The target was a SpoVT-AbrB domain-containing protein from Bacillota, with the sequence: MEKRIAKIIVGAAGGTAGNGSKTYKISIPSAWIKEIGIDEKQREVELTFDGENIILSRLTTMTEFAEQKLALGHDVRAIRYYDEQKLCTLINVDFTDKTLKAENYTDHLIKTAFGKNALPTWSDLEAFLEERCIPRSRAGLREYLEAIGVEEYDPVEIIKKTQGRMAEDQQWLEMEVLG

The starting design was a 71-residue minibinder: MLTIKEKKEKIRNAGEDRKSILEVAEIVLETDSPELRDALEDIIERVKKRPELTRTEKKFMRLAKHELKRL

Co-folded model of the target and the binder:
Amino acid sequence: MEKRIAKIIVGAAGGTAGNGSKTYKISIPSAWIKEIGIDEKQREVELTFDGENIILSRLTTMTEFAEQKLALGHDVRAIRYYDEQKLCTLINVDFTDKTLKAENYTDHLIKTAFGKNALPTWSDLEAFLEERCIPRSRAGLREYLEAIGVEEYDPVEIIKKTQGRMAEDQQWLEMEVLG
Amino acid sequence: MLTIKEKKEKIRNAGEDRKSILEVAEIVLETDSPELRDALEDIIERVKKRPELTRTEKKFMRLAKHELKRL
């Protein structure tokens, strides 16, 4: 582990004459950038804020994400969102630490799980999965859950039974446990 | 493929019924252009005010709110 004291560089937002708005920048040691494998041709990184810390990470591919989480012994699953037989969104989900990475396979955004949201959160996933289930407010919900063999309202368990199929469209979900 | 001008025309001419509003909502959502930001805001307000949203309308709201932040 290496440590370094660095300064935040404060500037004016929108140019040198900003009106009370500020920007904040920090120089990152080049050796650290090279060590984590950031490509100078692809300079985008992921910033994660947890309320106390800002974490800078290399963007991982869908495959790298799944492999790294599986190597930790985590519960990693792939969720494939289809329109008929066409894959629209692939979601690799770590159920152990509640992280995910998604990738769209169609430009028809209304058919995708998250549209142009490139960094969906666990909350975004929960909203999407619940959207593919019978509503919590539906009359007769308990009887419905009993009929499909699900003990309590849990979108993951419901989707295992229904594949998220609805009368309103031709979309559905396939879930695969990885590893 | 509709141009931005053609998309604006289609949005302007849309009726107030649920089907007409959803049709233009899909156009606005799928267009990668800041020129439709005001139209996106308008469509969000129209869908939001409906008494009970369909699943498609709820999905539109979820995707459109994120798109508005991006624009």

The site centred on target residues H108 to N117, where hydrophobic I110 and F114 lay alongside charged K116 and polar N117, and extended to F128, E131, M166 and E168. The binder met it mainly through helix 4, supported by helix 2 and the following loop. All structures and binding effects described here were computed, not measured. Substitutions were made in the binder, and each mutant was built on and compared with the current lead, initially the starting design.

The first mutant combined L29V in helix 2 with R62K in helix 4. L29 had rested against target I110, while R62 had hydrogen-bonded to the A113 backbone, contacted F128 and formed a salt bridge with E131. Predicted binding was weaker. No reliable bound structure emerged, so the cause was uncertain, although valine has less reach than leucine and lysine lacks arginine's broad hydrogen-bonding group.

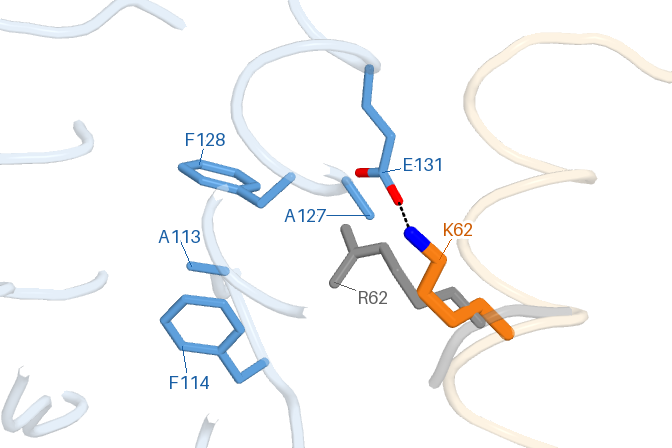
R62K is shown near target A113, F128 and E131, with the old side chain gray, the new one orange and target residues blue. Here and below, any dashes link polar atoms that lie close in one sampled model; the text counts only contacts that most of the models share.

L63W enlarged a helix 4 leucine that sat against target I110, F114 and G115. The substitution was predicted to weaken binding. Tryptophan kept those neighbours and added L109, but binder E26 lost contact with I110 and binder K59 lost its hydrogen bond to target Y81. The bulky ring may have disturbed the surrounding fit.

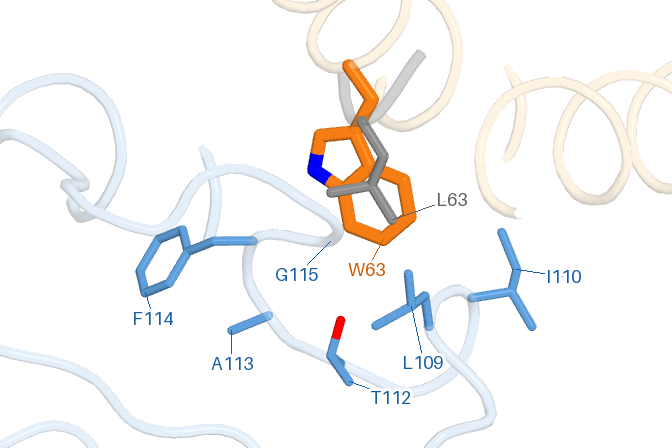
L63W is shown with target L109, I110, F114 and G115.

E30D and H66N shortened residues in helices 2 and 4 that had hydrogen-bonded to target H108 and N117, respectively. Predicted binding was essentially unchanged, and the starting design remained the current lead. D30 only grazed target D107, L109 and K116, and N66 scarcely reached N117, suggesting that neither original hydrogen bond had contributed much.

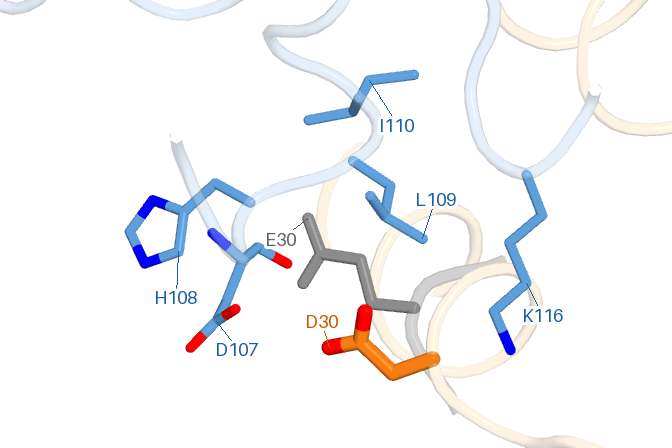
E30D is shown near target D107, H108, L109 and K116.

R55K and R62G replaced two helix 4 arginines. R55 had contacted target M166 and paired with E168, while R62 had engaged A113, F128 and E131. Together they were predicted to weaken binding. K55 lay against M166 and E168 without the salt bridge, and G62 made no lasting contact. Removing the R62 side chain, along with glycine's tendency to destabilize helices, offered a plausible explanation, but neither substitution was tested alone.

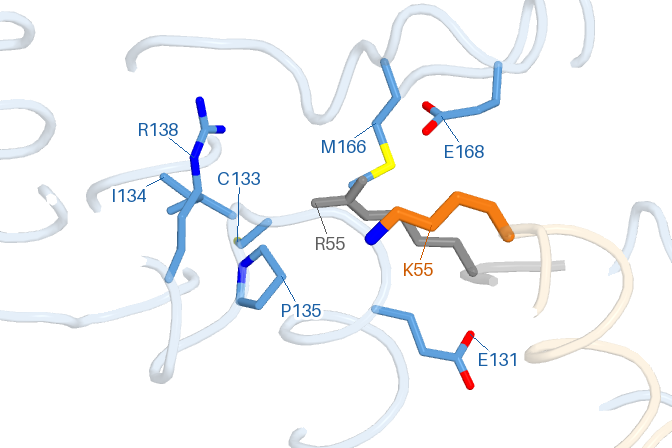
R55K is shown near target E131, M166 and E168.

F60E put an acid in place of a helix 4 phenylalanine that only brushed target I110. Predicted binding was much weaker, and the complex could not be modelled with confidence. So marginal a contact did not explain the loss. The ring may have supported the binder's own fold, or a charge may have been poorly tolerated beside hydrophobic I110.

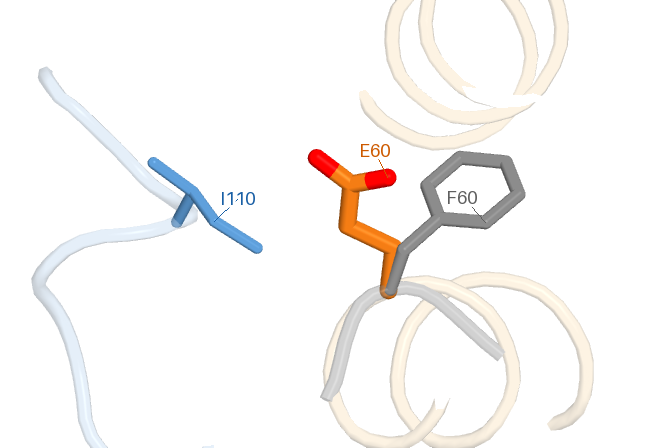
F60E is shown beside target I110.

E30F introduced an aromatic ring where the helix 2 glutamate had hydrogen-bonded to target H108. It made little difference to predicted binding and was not retained. F30 lay against target D107 and H108. Like the earlier aspartate, it suggested that this position did not depend on that hydrogen bond.

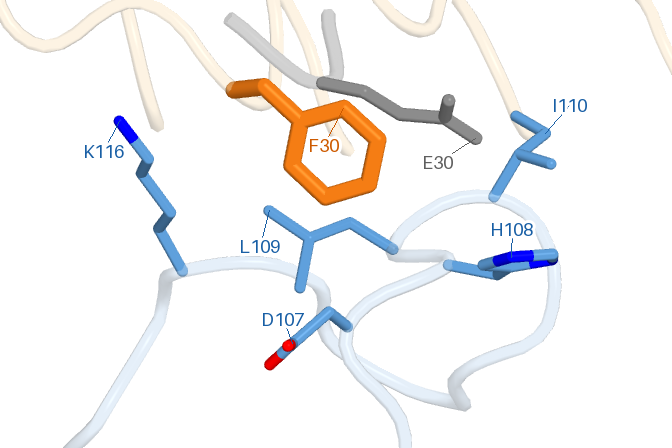
E30F is shown near target D107 and H108.

In the loop after helix 2, D32Y replaced an aspartate that formed a salt bridge with target K116. This mutant was predicted to bind more weakly. Tyrosine made only glancing contact with the lysine, and binder E67 also lost its salt bridge to it, though it stayed in contact. Acidic partners therefore appeared to suit K116.

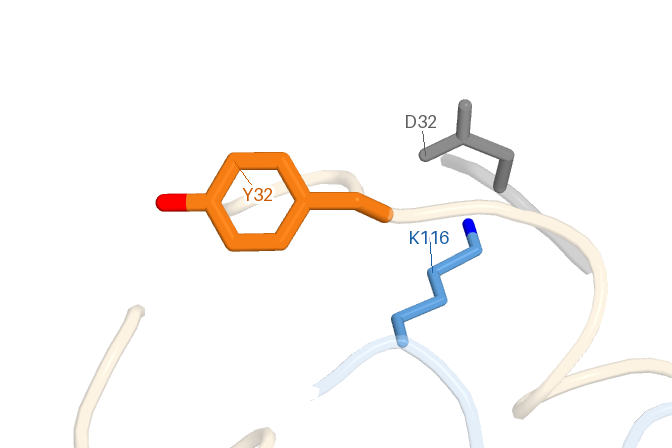
D32Y is shown beside target K116.

E30L and L63S altered the glutamate facing target H108 and the leucine lying on I110, F114 and G115. The pair was predicted to weaken binding greatly, and no dependable model of the complex was obtained. Because position 30 had tolerated other residues, the likelier cause was the small, polar serine facing a hydrophobic patch, although the effects were not separated.

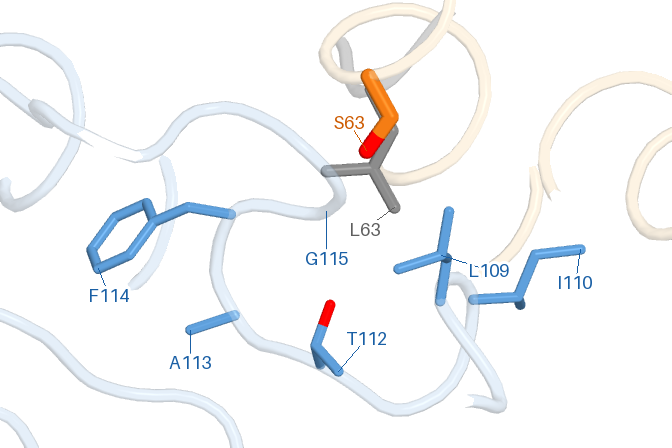
L63S is shown with target I110, F114 and G115.

H66R and R70E changed the end of helix 4. H66 had hydrogen-bonded to target N117, and R70 had pressed against the similarly charged K116. Predicted binding was much stronger, and this mutant became the current lead, carrying both substitutions forward. R66 lay against N117 and hydrogen-bonded to it, E70 had no persistent target contact, and the backbones of binder E30 and T31 gained hydrogen bonds to K116. Relief of charge repulsion and a better fit at N117 may both have contributed.

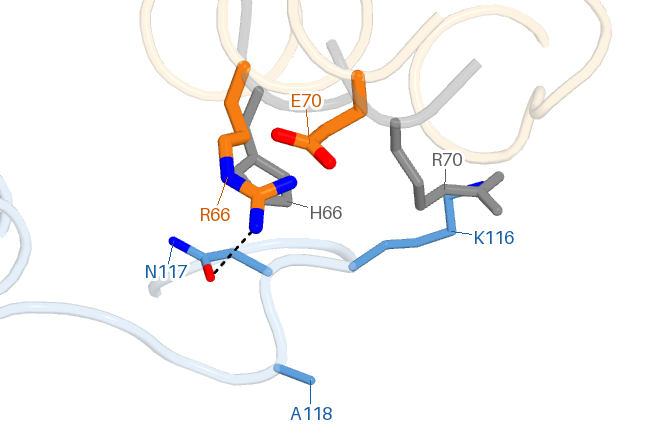
H66R and R70E are shown near target K116, N117 and A118.

R66F exchanged the new arginine, with its hydrogen bond to target N117, for phenylalanine. Predicted binding weakened sharply. The ring contacted K116 and N117 but could not hydrogen-bond, and binder K59 lost contacts with target I110 and Q171. This single substitution showed that position 66 mattered in the current lead and suggested that bulk could not replace a long, charged side chain.

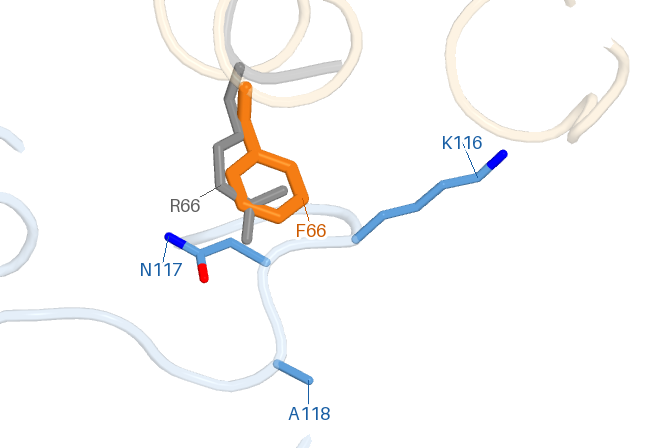
R66F is shown near target K116, N117 and A118.

K59F and F60I changed adjacent helix 4 residues that both touched target I110. K59 had also hydrogen-bonded to Y81, Q171 and the I110 backbone. The mutant's predicted binding was far weaker. F59 rested on I110 and E131 without those bonds, and I60 hardly reached I110. Loss of the lysine's polar network was a likely factor, although F60E had already indicated that position 60 was sensitive too.

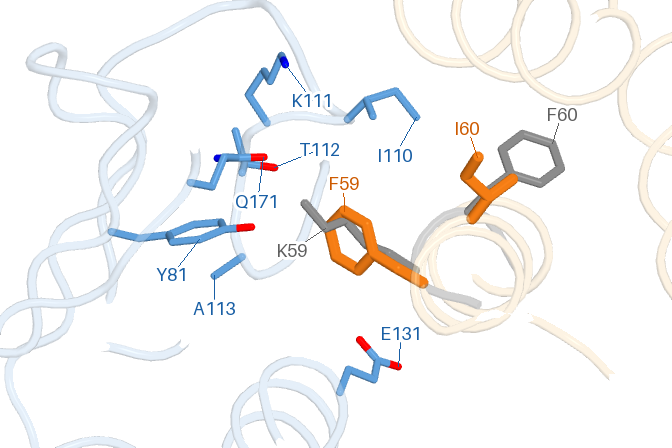
K59F and F60I are shown with target Y81, I110, E131 and Q171.

L22F enlarged a helix 2 residue at the fringe of target I110, while R66A truncated the arginine bonded to N117. These substitutions were predicted to weaken binding substantially. F22 found no stable target contact, and A66 touched N117 without a hydrogen bond. The result fitted a preference for arginine at position 66, but a cost from F22 could not be excluded.

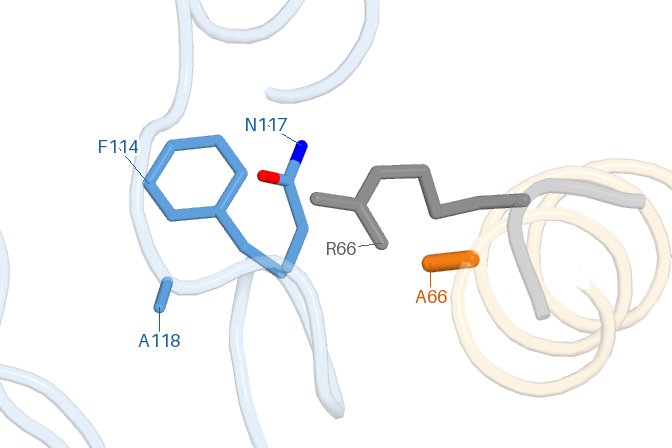
R66A is shown near target F114, N117 and A118.

L2K, at an N-terminal loop position with no regular target contact, was paired with R66N at the residue facing N117. Predicted binding was again much weaker. K2 also stayed off the target, and N66 contacted N117 without hydrogen-bonding to it. R66N was thus the more probable cause, suggesting that polarity without arginine's length or charge was insufficient. The earlier, neutral result with asparagine had come from a comparison with histidine.

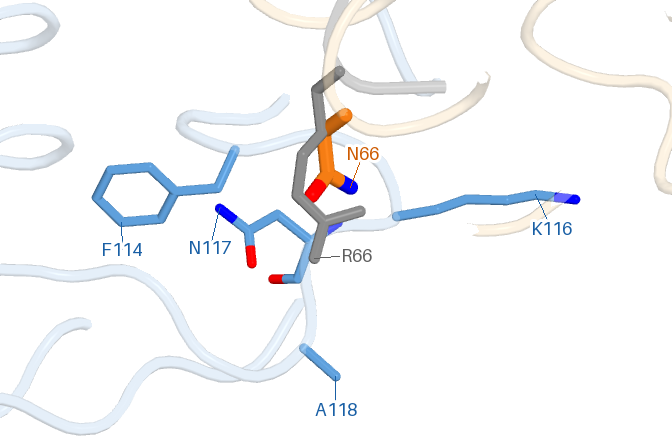
R66N is shown near target F114, K116 and N117.

R55M replaced a helix 4 arginine that formed a salt bridge with target E168, hydrogen-bonded to the E131 and C133 backbones, and contacted P135 and M166. The substitution was predicted to strengthen binding, and the mutant became the current lead. M55 nestled against E131, R132, M166 and E168 and kept its backbone hydrogen bond to E168, while binder D32 regained its salt bridge with target K116. A flexible, nonpolar side chain may have suited M166 and the aliphatic parts of its charged neighbours, at a lower desolvation cost than arginine.

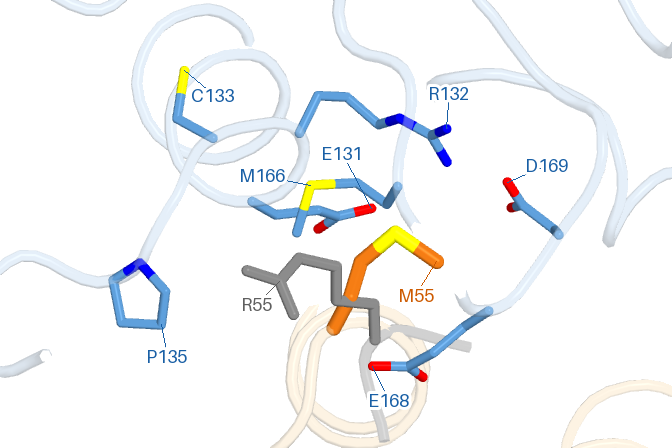
R55M is shown with target E131, R132, M166 and E168.

T31N changed a loop residue in faint contact with target K116, and R66M replaced the arginine, which in the current lead lay against N117 without a hydrogen bond. Much weaker binding was predicted. N31 made a backbone hydrogen bond to K116 and M66 touched target F114, N117 and D124, but binder R18, A25 and L29 lost contacts along helix 2. Although T31N may have contributed, the result suggested that arginine's value lay in its charge or shape as well as any hydrogen bond.

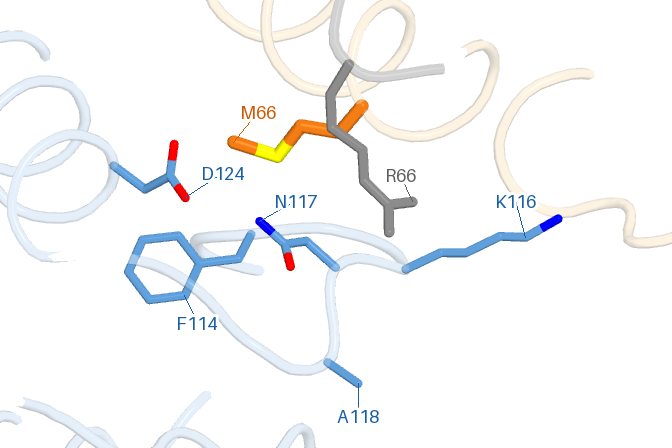
R66M is shown near target F114, N117 and D124.

The best design overall carried R55M, H66R and R70E, and its predicted binding was much stronger than that of the starting design. Its sequence was: MLTIKEKKEKIRNAGEDRKSILEVAEIVLETDSPELRDALEDIIERVKKRPELTMTEKKFMRLAKRELKEL

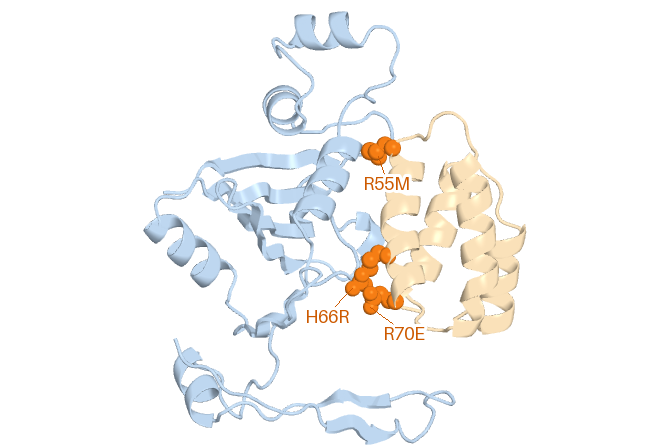
The final complex is shown with the target pale blue, the binder pale orange and the side chains that differ from the start as orange spheres.

For this target, the predictions favored an interface carried by helix 4, with L22, A25, E26 and L29 of helix 2 covering target I110. The preferred helix 4 had methionine at position 55 against M166, lysine at 59 bonding to Q171 and the I110 backbone, and arginine at 62 spanning A113, F128 and E131, although positions 59 and 62 were varied only in double mutants. A medium-sized hydrophobic residue at 63 suited target F114, and arginine at 66 suited N117. Around target K116, the predictions favored acids at binder positions 32 and 67, and possibly removal of the positive charge at 70. Position 30 tolerated both aspartate and phenylalanine. The changes to avoid, as modelled, were an acid at 60, tyrosine at 32, a bulky ring or probably a small polar residue at 63, and the tested replacements of R66, even those that touched more of the target.